# Side-chain substitutions in a minibinder against a cyclic nucleotide-binding domain

The target was a cyclic nucleotide-binding domain-containing protein from the FCB group of bacteria, and the binder was an 88-residue miniprotein.

Target sequence: MSDDKMLKGHDVFRSLSVDQAKELSRFSSVKQFMANETIFEYNDAAGHVYMLMEGLVNLRLPATEQDFSLVISRIEKGELFGLSPLLDSERYTATAQCVESTEVLSIEAKPFRELLRNNCMVDFNMMNQVADIYFNRYIDVLKNLQGVVGQISLIR

Starting binder: LKKEKKNYLHIAFKFNGAYYHAFLKGKDILIEFYKDGKIALLIYSNLDDDNYIIVEKDEDIEVDLTKKEIKELVKKAIKFFKELLGLR

The two are predicted to dock like this:
Amino acid sequence: MSDDKMLKGHDVFRSLSVDQAKELSRFSSVKQFMANETIFEYNDAAGHVYMLMEGLVNLRLPATEQDFSLVISRIEKGELFGLSPLLDSERYTATAQCVESTEVLSIEAKPFRELLRNNCMVDFNMMNQVADIYFNRYIDVLKNLQGVVGQISLIR
Amino acid sequence: LKKEKKNYLHIAFKFNGAYYHAFLKGKDILIEFYKDGKIALLIYSNLDDDNYIIVEKDEDIEVDLTKKEIKELVKKAIKFFKELLGLR
Repeated sequence: MSDDKMLKGHDVFRSLSVDQAKELSRFSSVKQFMANETIFEYNDAAGHVYMLMEGLVNLRLPATEQDFSLVISRIEKGELFGLSPLLDSERYTATAQCVESTEVLSIEAKPFRELLRNNCMVDFNMMNQVADIYFNRYIDVLKNLQGVVGQISLIR
Repeated sequence: LKKEKKNYLHIAFKFNGAYYHAFLKGKDILIEFYKDGKIALLIYSNLDDDNYIIVEKDEDIEVDLTKKEIKELVKKAIKFFKELLGLR
């Protein structure tokens, strides 16, 4: 199966024309990781956007001085992550760590932004998806905060 | 159980060179160890004491933890959750 046909099989890229999918494939590659490997770390230079193809990825905060990390989101198959460079952020705001054996699509951010800039309907659809991702993450953070407050009440 | 964990406090940490994931809801603690792409060990414990129950253990995967080391792992998870919640 050609790379452009593989890309259009995913919901995130379904609206791309054949020519747009071919363009995207030229600056994309499939990468594989073992369980517990990191794809990028907090504050790494943000040069790529990722889509989870197989496996499971956690987004987590940097470890505390006691060597534990708060996990803020789980990324599941078909979801985008590593979105900082689409939002003009020079660095990632979390660490992406594989929970199990994982396969991702790695997309070079600069040419991807150029593709979006030149194709306003695709850009609109992509930014709607980005907004939905961040809204869901915001909700997850609020639920975790409610859980922390509730645990304090139970422990007294 | 995995889908239900979205509403738990979730931490990740290293113990004896491997990564563990711990989840807290109420006083209930679950601790997971992944190996070879699946859950190799699942432990239930409680915030108030360091007793534990092995809920799940994959028969095909050897887990190199003694009973003493599992007790230490549980104590570490409890310590981390108490620190996160501001308790001693």

The site centered on a target loop carrying Phe68, Ser69, Leu70 and Val71. It also included strand residues Asn58 and Arg74, loop residue Val99, and helical residues Asn144, Val148 and Gln151. The binder's first strand paired with the central loop through backbone hydrogen bonds, while its helix rested against target Gln66, Phe68 and Val148.

All structures and effects described here came from computation, not experiment. Each design was compared with the best one up to that point, called the working design.

## His21 to Asp

Changing binder His21 to Asp greatly improved predicted binding. On the second strand, histidine had hydrogen-bonded to target Asn58. Aspartate kept that bond and added a salt bridge to target Arg74, a charge pairing that probably explained the gain. Binder Leu9 also came against target Asn144. This became the working design.

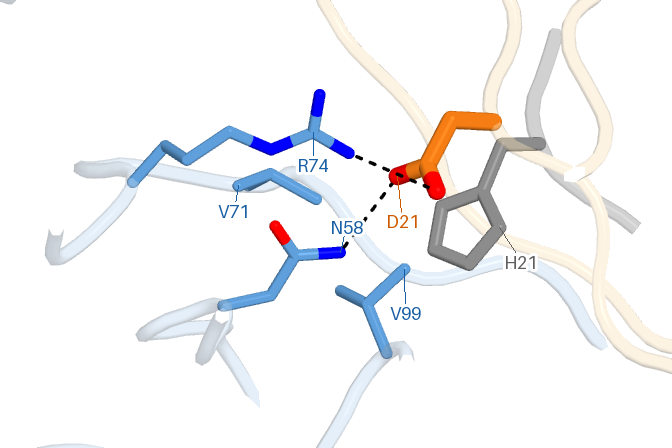
His21 to Asp near target Asn58, Val71, Arg74 and Val99, with the old side chain gray, the new one orange and target residues blue. In every panel, a dashed line is a polar contact in that particular model; the text goes by what most predictions agree on, which may be fewer bonds.

## Lys5 to Asp and Phe80 to Ala

With Lys5 to Asp and Phe80 to Ala, predicted binding was essentially unchanged. Loop position 5 nearly lost touch with target Lys143. On the helix, alanine gave up the ring's contact with target Gln66 but still met Phe68, which binder Glu83 now reached too. The large ring seemed dispensable in this combination, but neither substitution was kept.

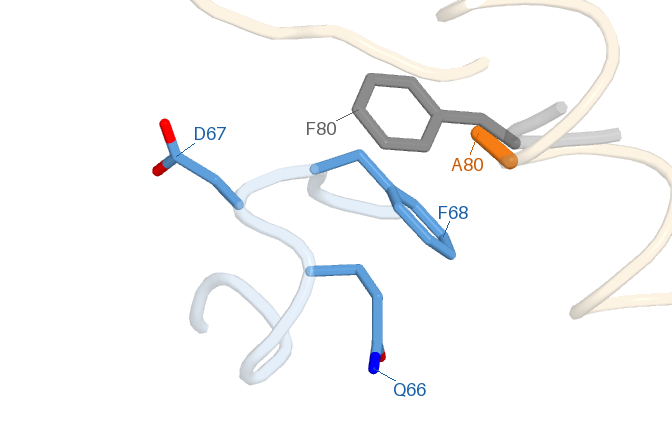
Phe80 to Ala beside target Gln66, Asp67 and Phe68.

## Lys3 to Gln and Leu24 to Ile

Lys3 to Gln combined with Leu24 to Ile ranked about level with the working design. Binder loop residue 3 lost a salt bridge to target Glu79, and second-strand residue 24 lost a faint contact with Gln151. Both interactions appeared peripheral, and the working design stayed as it was.

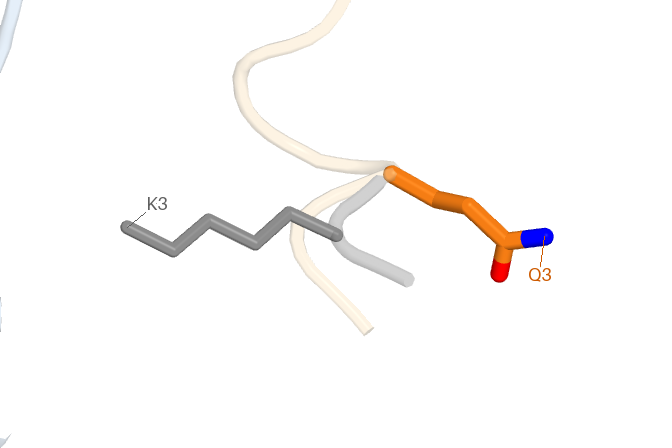
Lys3 to Gln, with the old binder overlaid on the new pose and no target residue near enough to draw.

## Asp21 to Glu

Predicted affinity decreased when Asp21 was changed to Glu. Glutamate retained the bonds to target Asn58 and Arg74 and even added contact with Val99, so the contacts alone did not explain the loss. The shorter, less flexible aspartate may have placed its charge more favorably, and it was retained.

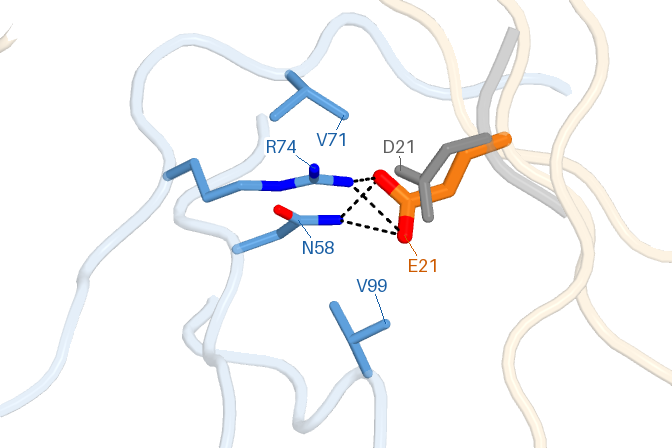
Asp21 to Glu among target Asn58, Val71, Arg74 and Val99.

## Lys5 to Trp and Asp21 to Gln

Pairing Lys5 to Trp with Asp21 to Gln sent computed binding down. Tryptophan found no stable partner where lysine had met target Lys143. Neutral glutamine still hydrogen-bonded to target Asn58 but had no salt bridge to Arg74. That fitted a preference for negative charge here, although either substitution could have contributed. Both were dropped.

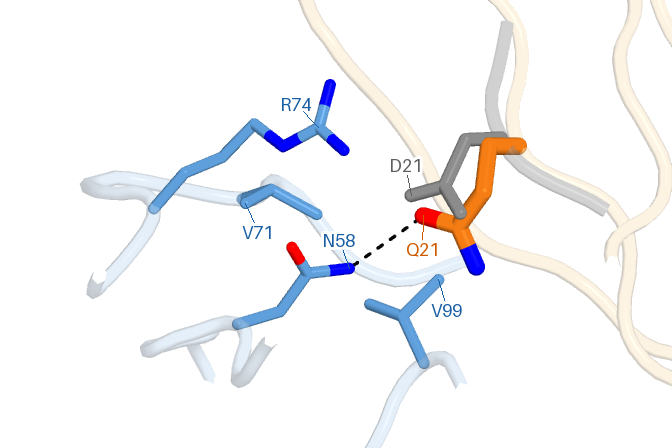
Asp21 to Gln with target Asn58, Val71, Arg74 and Val99.

## His10 to Lys

The design carrying His10 to Lys ranked far worse. This first-strand position kept its backbone hydrogen bond and packing with target Val71. Elsewhere, binder Lys5 approached target Arg74, and binder Leu9 left target Asn144. Extra positive charge near Arg74 was a plausible cause, though the local contacts showed no change. Histidine stayed.

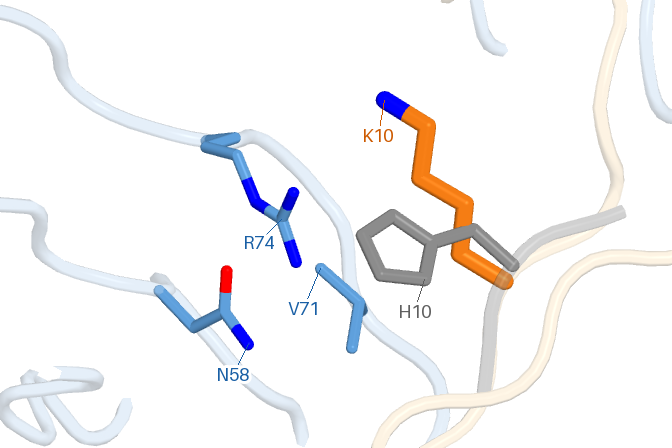
His10 to Lys near target Asn58, Val71 and Arg74.

## Lys27 to Glu and Leu85 to Ile

Lys27 to Glu together with Leu85 to Ile left predicted affinity about the same. Loop position 27 lost only a glancing contact with target Gln151. On the binder helix, isoleucine covered target Val148 and Gln151 as leucine had, suggesting that either hydrophobic shape suited this patch. The pair was not carried forward.

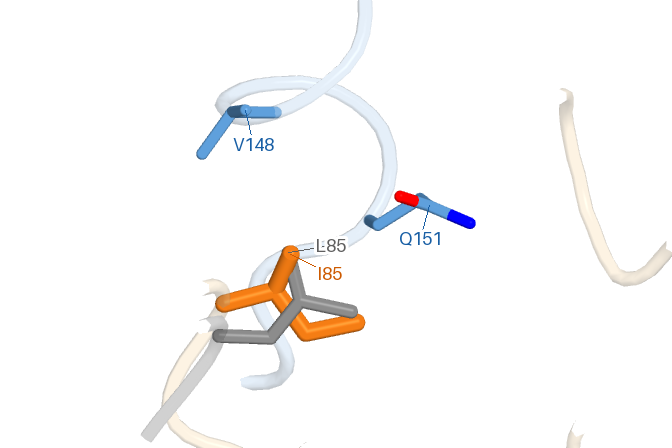
Leu85 to Ile against target Val148 and Gln151.

## Asn7 to Gly and Ala12 to Val

Computed binding went up with Asn7 to Gly and Ala12 to Val. In the binder loop, glycine grazed target Asn144, where asparagine had made no lasting contact. On the first strand, valine preserved the backbone hydrogen bond to target Ser69 and added packing against Val71.

Valine suits strands and offers more nonpolar surface than alanine, but its effect could not be separated from that of the glycine. The gain came despite binder Leu9 leaving target Asn144 and binder Gly26 losing its backbone hydrogen bond to target Gln151. Both substitutions joined Asp21 in the working design.

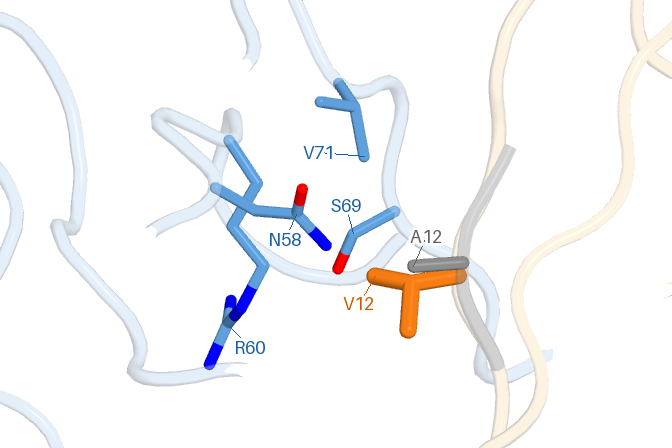
Ala12 to Val beside target Asn58, Arg60, Ser69 and Val71.

## Leu9 to Lys and Phe80 to Leu

Leu9 to Lys with Phe80 to Leu was expected to reduce affinity. First-strand leucine had packed against target Val148, whereas lysine only skimmed Val148 and Asn144. Position 80 kept target Phe68 but lost Gln66. Binder Ile11 and Leu85 also lost contact with target Ser69 and Val148, respectively. Since alanine at 80 had been tolerated in another pair, weaker hydrophobic cover of Val148 seemed the likelier cause. Neither substitution was adopted.

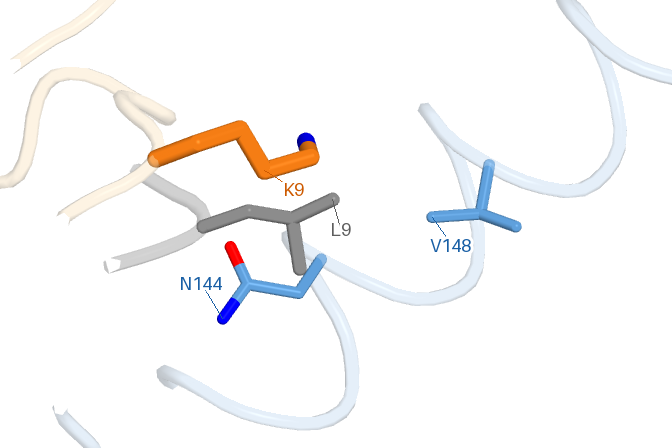
Leu9 to Lys near target Asn144 and Val148.

## His10 to Trp

Replacing His10 with Trp reduced predicted binding. Tryptophan held both interactions with target Val71 and also leaned on Arg74, while binder Val12, Gly37 and Leu84 gained contacts. These additions did not account for the decline, though the bulky ring may have crowded Arg74. Histidine was kept.

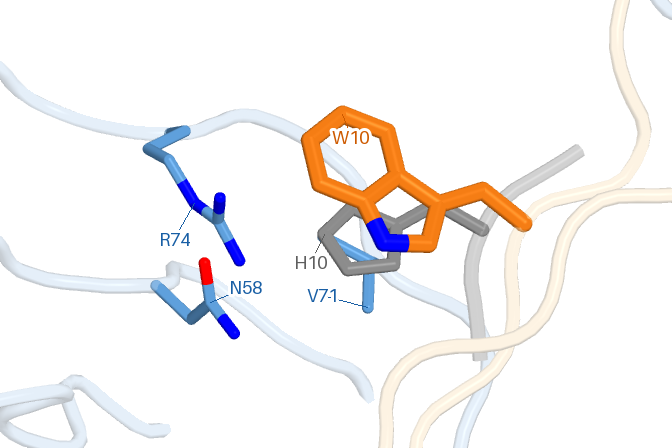
His10 to Trp with target Asn58, Val71 and Arg74.

## Lys27 to Asn and Glu32 to Trp

Predicted affinity fell sharply with Lys27 to Asn and Glu32 to Trp. Packing of position 27 on target Gln151 dwindled to a light touch. On the third strand, glutamate had formed a salt bridge with target Arg74, which tryptophan hardly reached. Losing that charge pair was the more likely cause, though it was not tested alone. The pair was discarded.

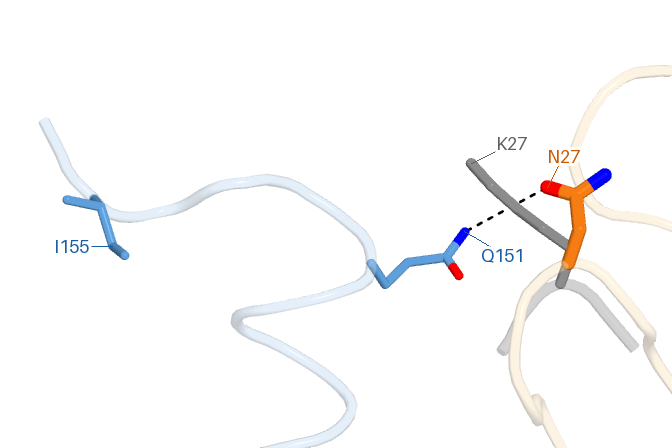
Lys27 to Asn beside target Gln151 and Ile155.

## His10 to Arg

His10 to Arg drove computed binding far down. The interactions with target Val71 persisted, but the new positive charge lay close to target Arg74. Repulsion would fit the large losses with both lysine and arginine, compared with the smaller loss with neutral tryptophan. The working design kept His10.

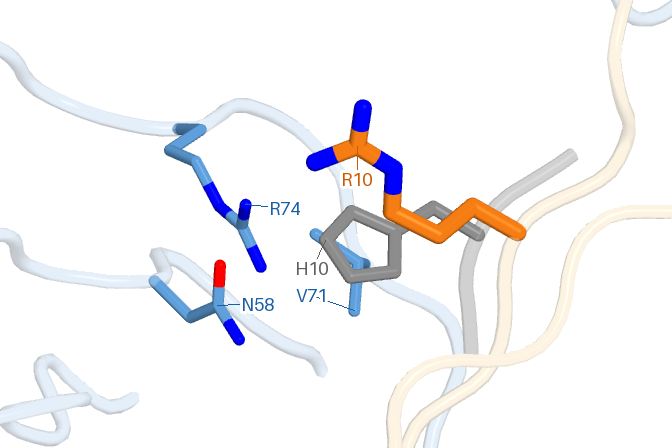
His10 to Arg near target Asn58, Val71 and Arg74.

## His10 to Trp and Tyr34 to Trp

Combining His10 to Trp with Tyr34 to Trp gave a design that ranked worse. Trp10 again met target Val71 and Arg74. On the third strand, Trp34 kept tyrosine's contact with target Val99 and extended to Leu56. Trp10 alone had already lowered predicted binding, so the effect of Trp34 remained unclear. Neither was retained.

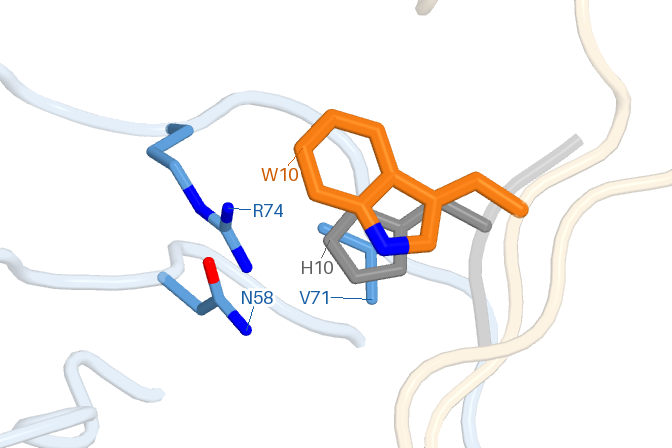
His10 to Trp alongside target Asn58, Val71 and Arg74.

## Gly37 to Arg

Changing Gly37 to Arg made no clear difference to predicted affinity. In this binder loop, glycine had just brushed target Glu100. Arginine lay against target Ser101 and hydrogen-bonded to its backbone. The cost of ordering a long side chain may have offset that bond, and glycine remained.

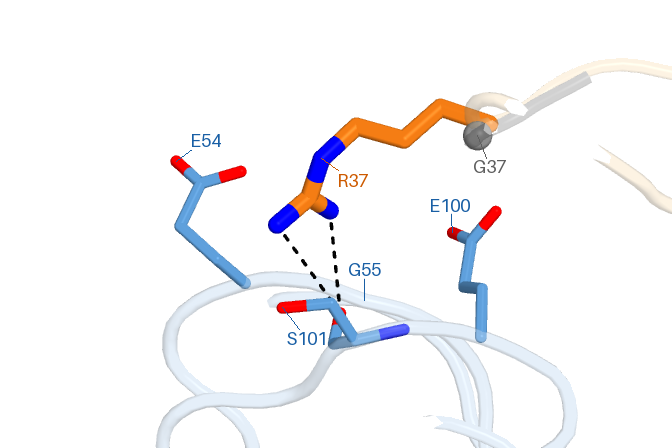
Gly37 to Arg near target Glu54, Gly55, Glu100 and Ser101.

## Lys27 to Thr

Computed binding held roughly steady with Lys27 to Thr. The shorter side chain only grazed target Gln151, where lysine had packed. This suggested that the contact mattered little, and it pointed further to Glu32 to Trp as the source of the earlier large loss. Lys27 stayed.

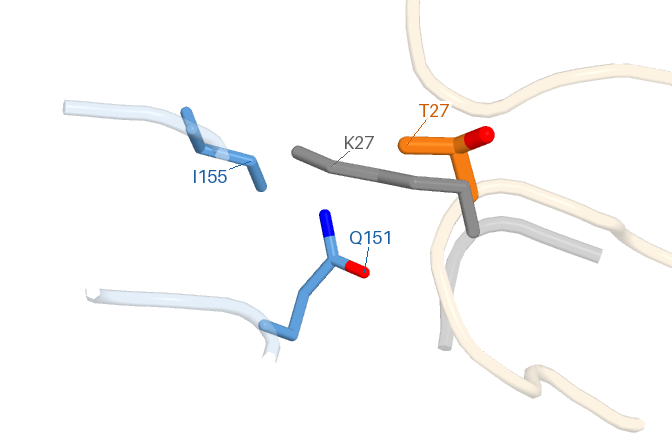
Lys27 to Thr beside target Gln151 and Ile155.

## What the predictions favored

The best design carried Asn7 to Gly, Ala12 to Val and His21 to Asp. It ranked far better than the start, and its interface was predicted with confidence.

Final binder: LKKEKKGYLHIVFKFNGAYYDAFLKGKDILIEFYKDGKIALLIYSNLDDDNYIIVEKDEDIEVDLTKKEIKELVKKAIKFFKELLGLR

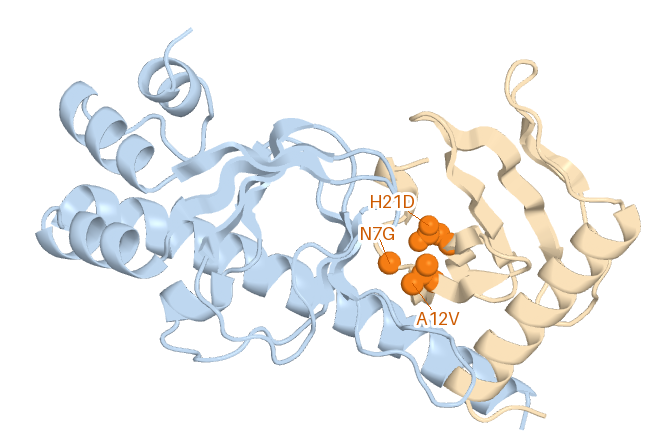
The final complex, with the target pale blue, the binder pale orange and side chains that differ from the start as orange spheres.

The predictions favored negative charge around target Arg74. The clearest case was a short aspartate at binder position 21, which also bonded to target Asn58, and Glu32 probably helped. At position 10, histidine was preferred over every replacement tried.

Binder positions 10 and 12 anchored the backbone pairing with target Val71 and Ser69, and valine at 12 was favored together with Gly7. Hydrophobic side chains at binder positions 9 and 85 covered target Val148. Binder Ile11, Phe13 and Leu84 surrounded target Phe68, although they were never varied. Positions 27 and 37 appeared tolerant.

The substitutions to avoid, by these predictions, were positive or bulky residues at 10, a longer acid at 21, and probably any that removed an acidic partner of Arg74 or put a charge at 9.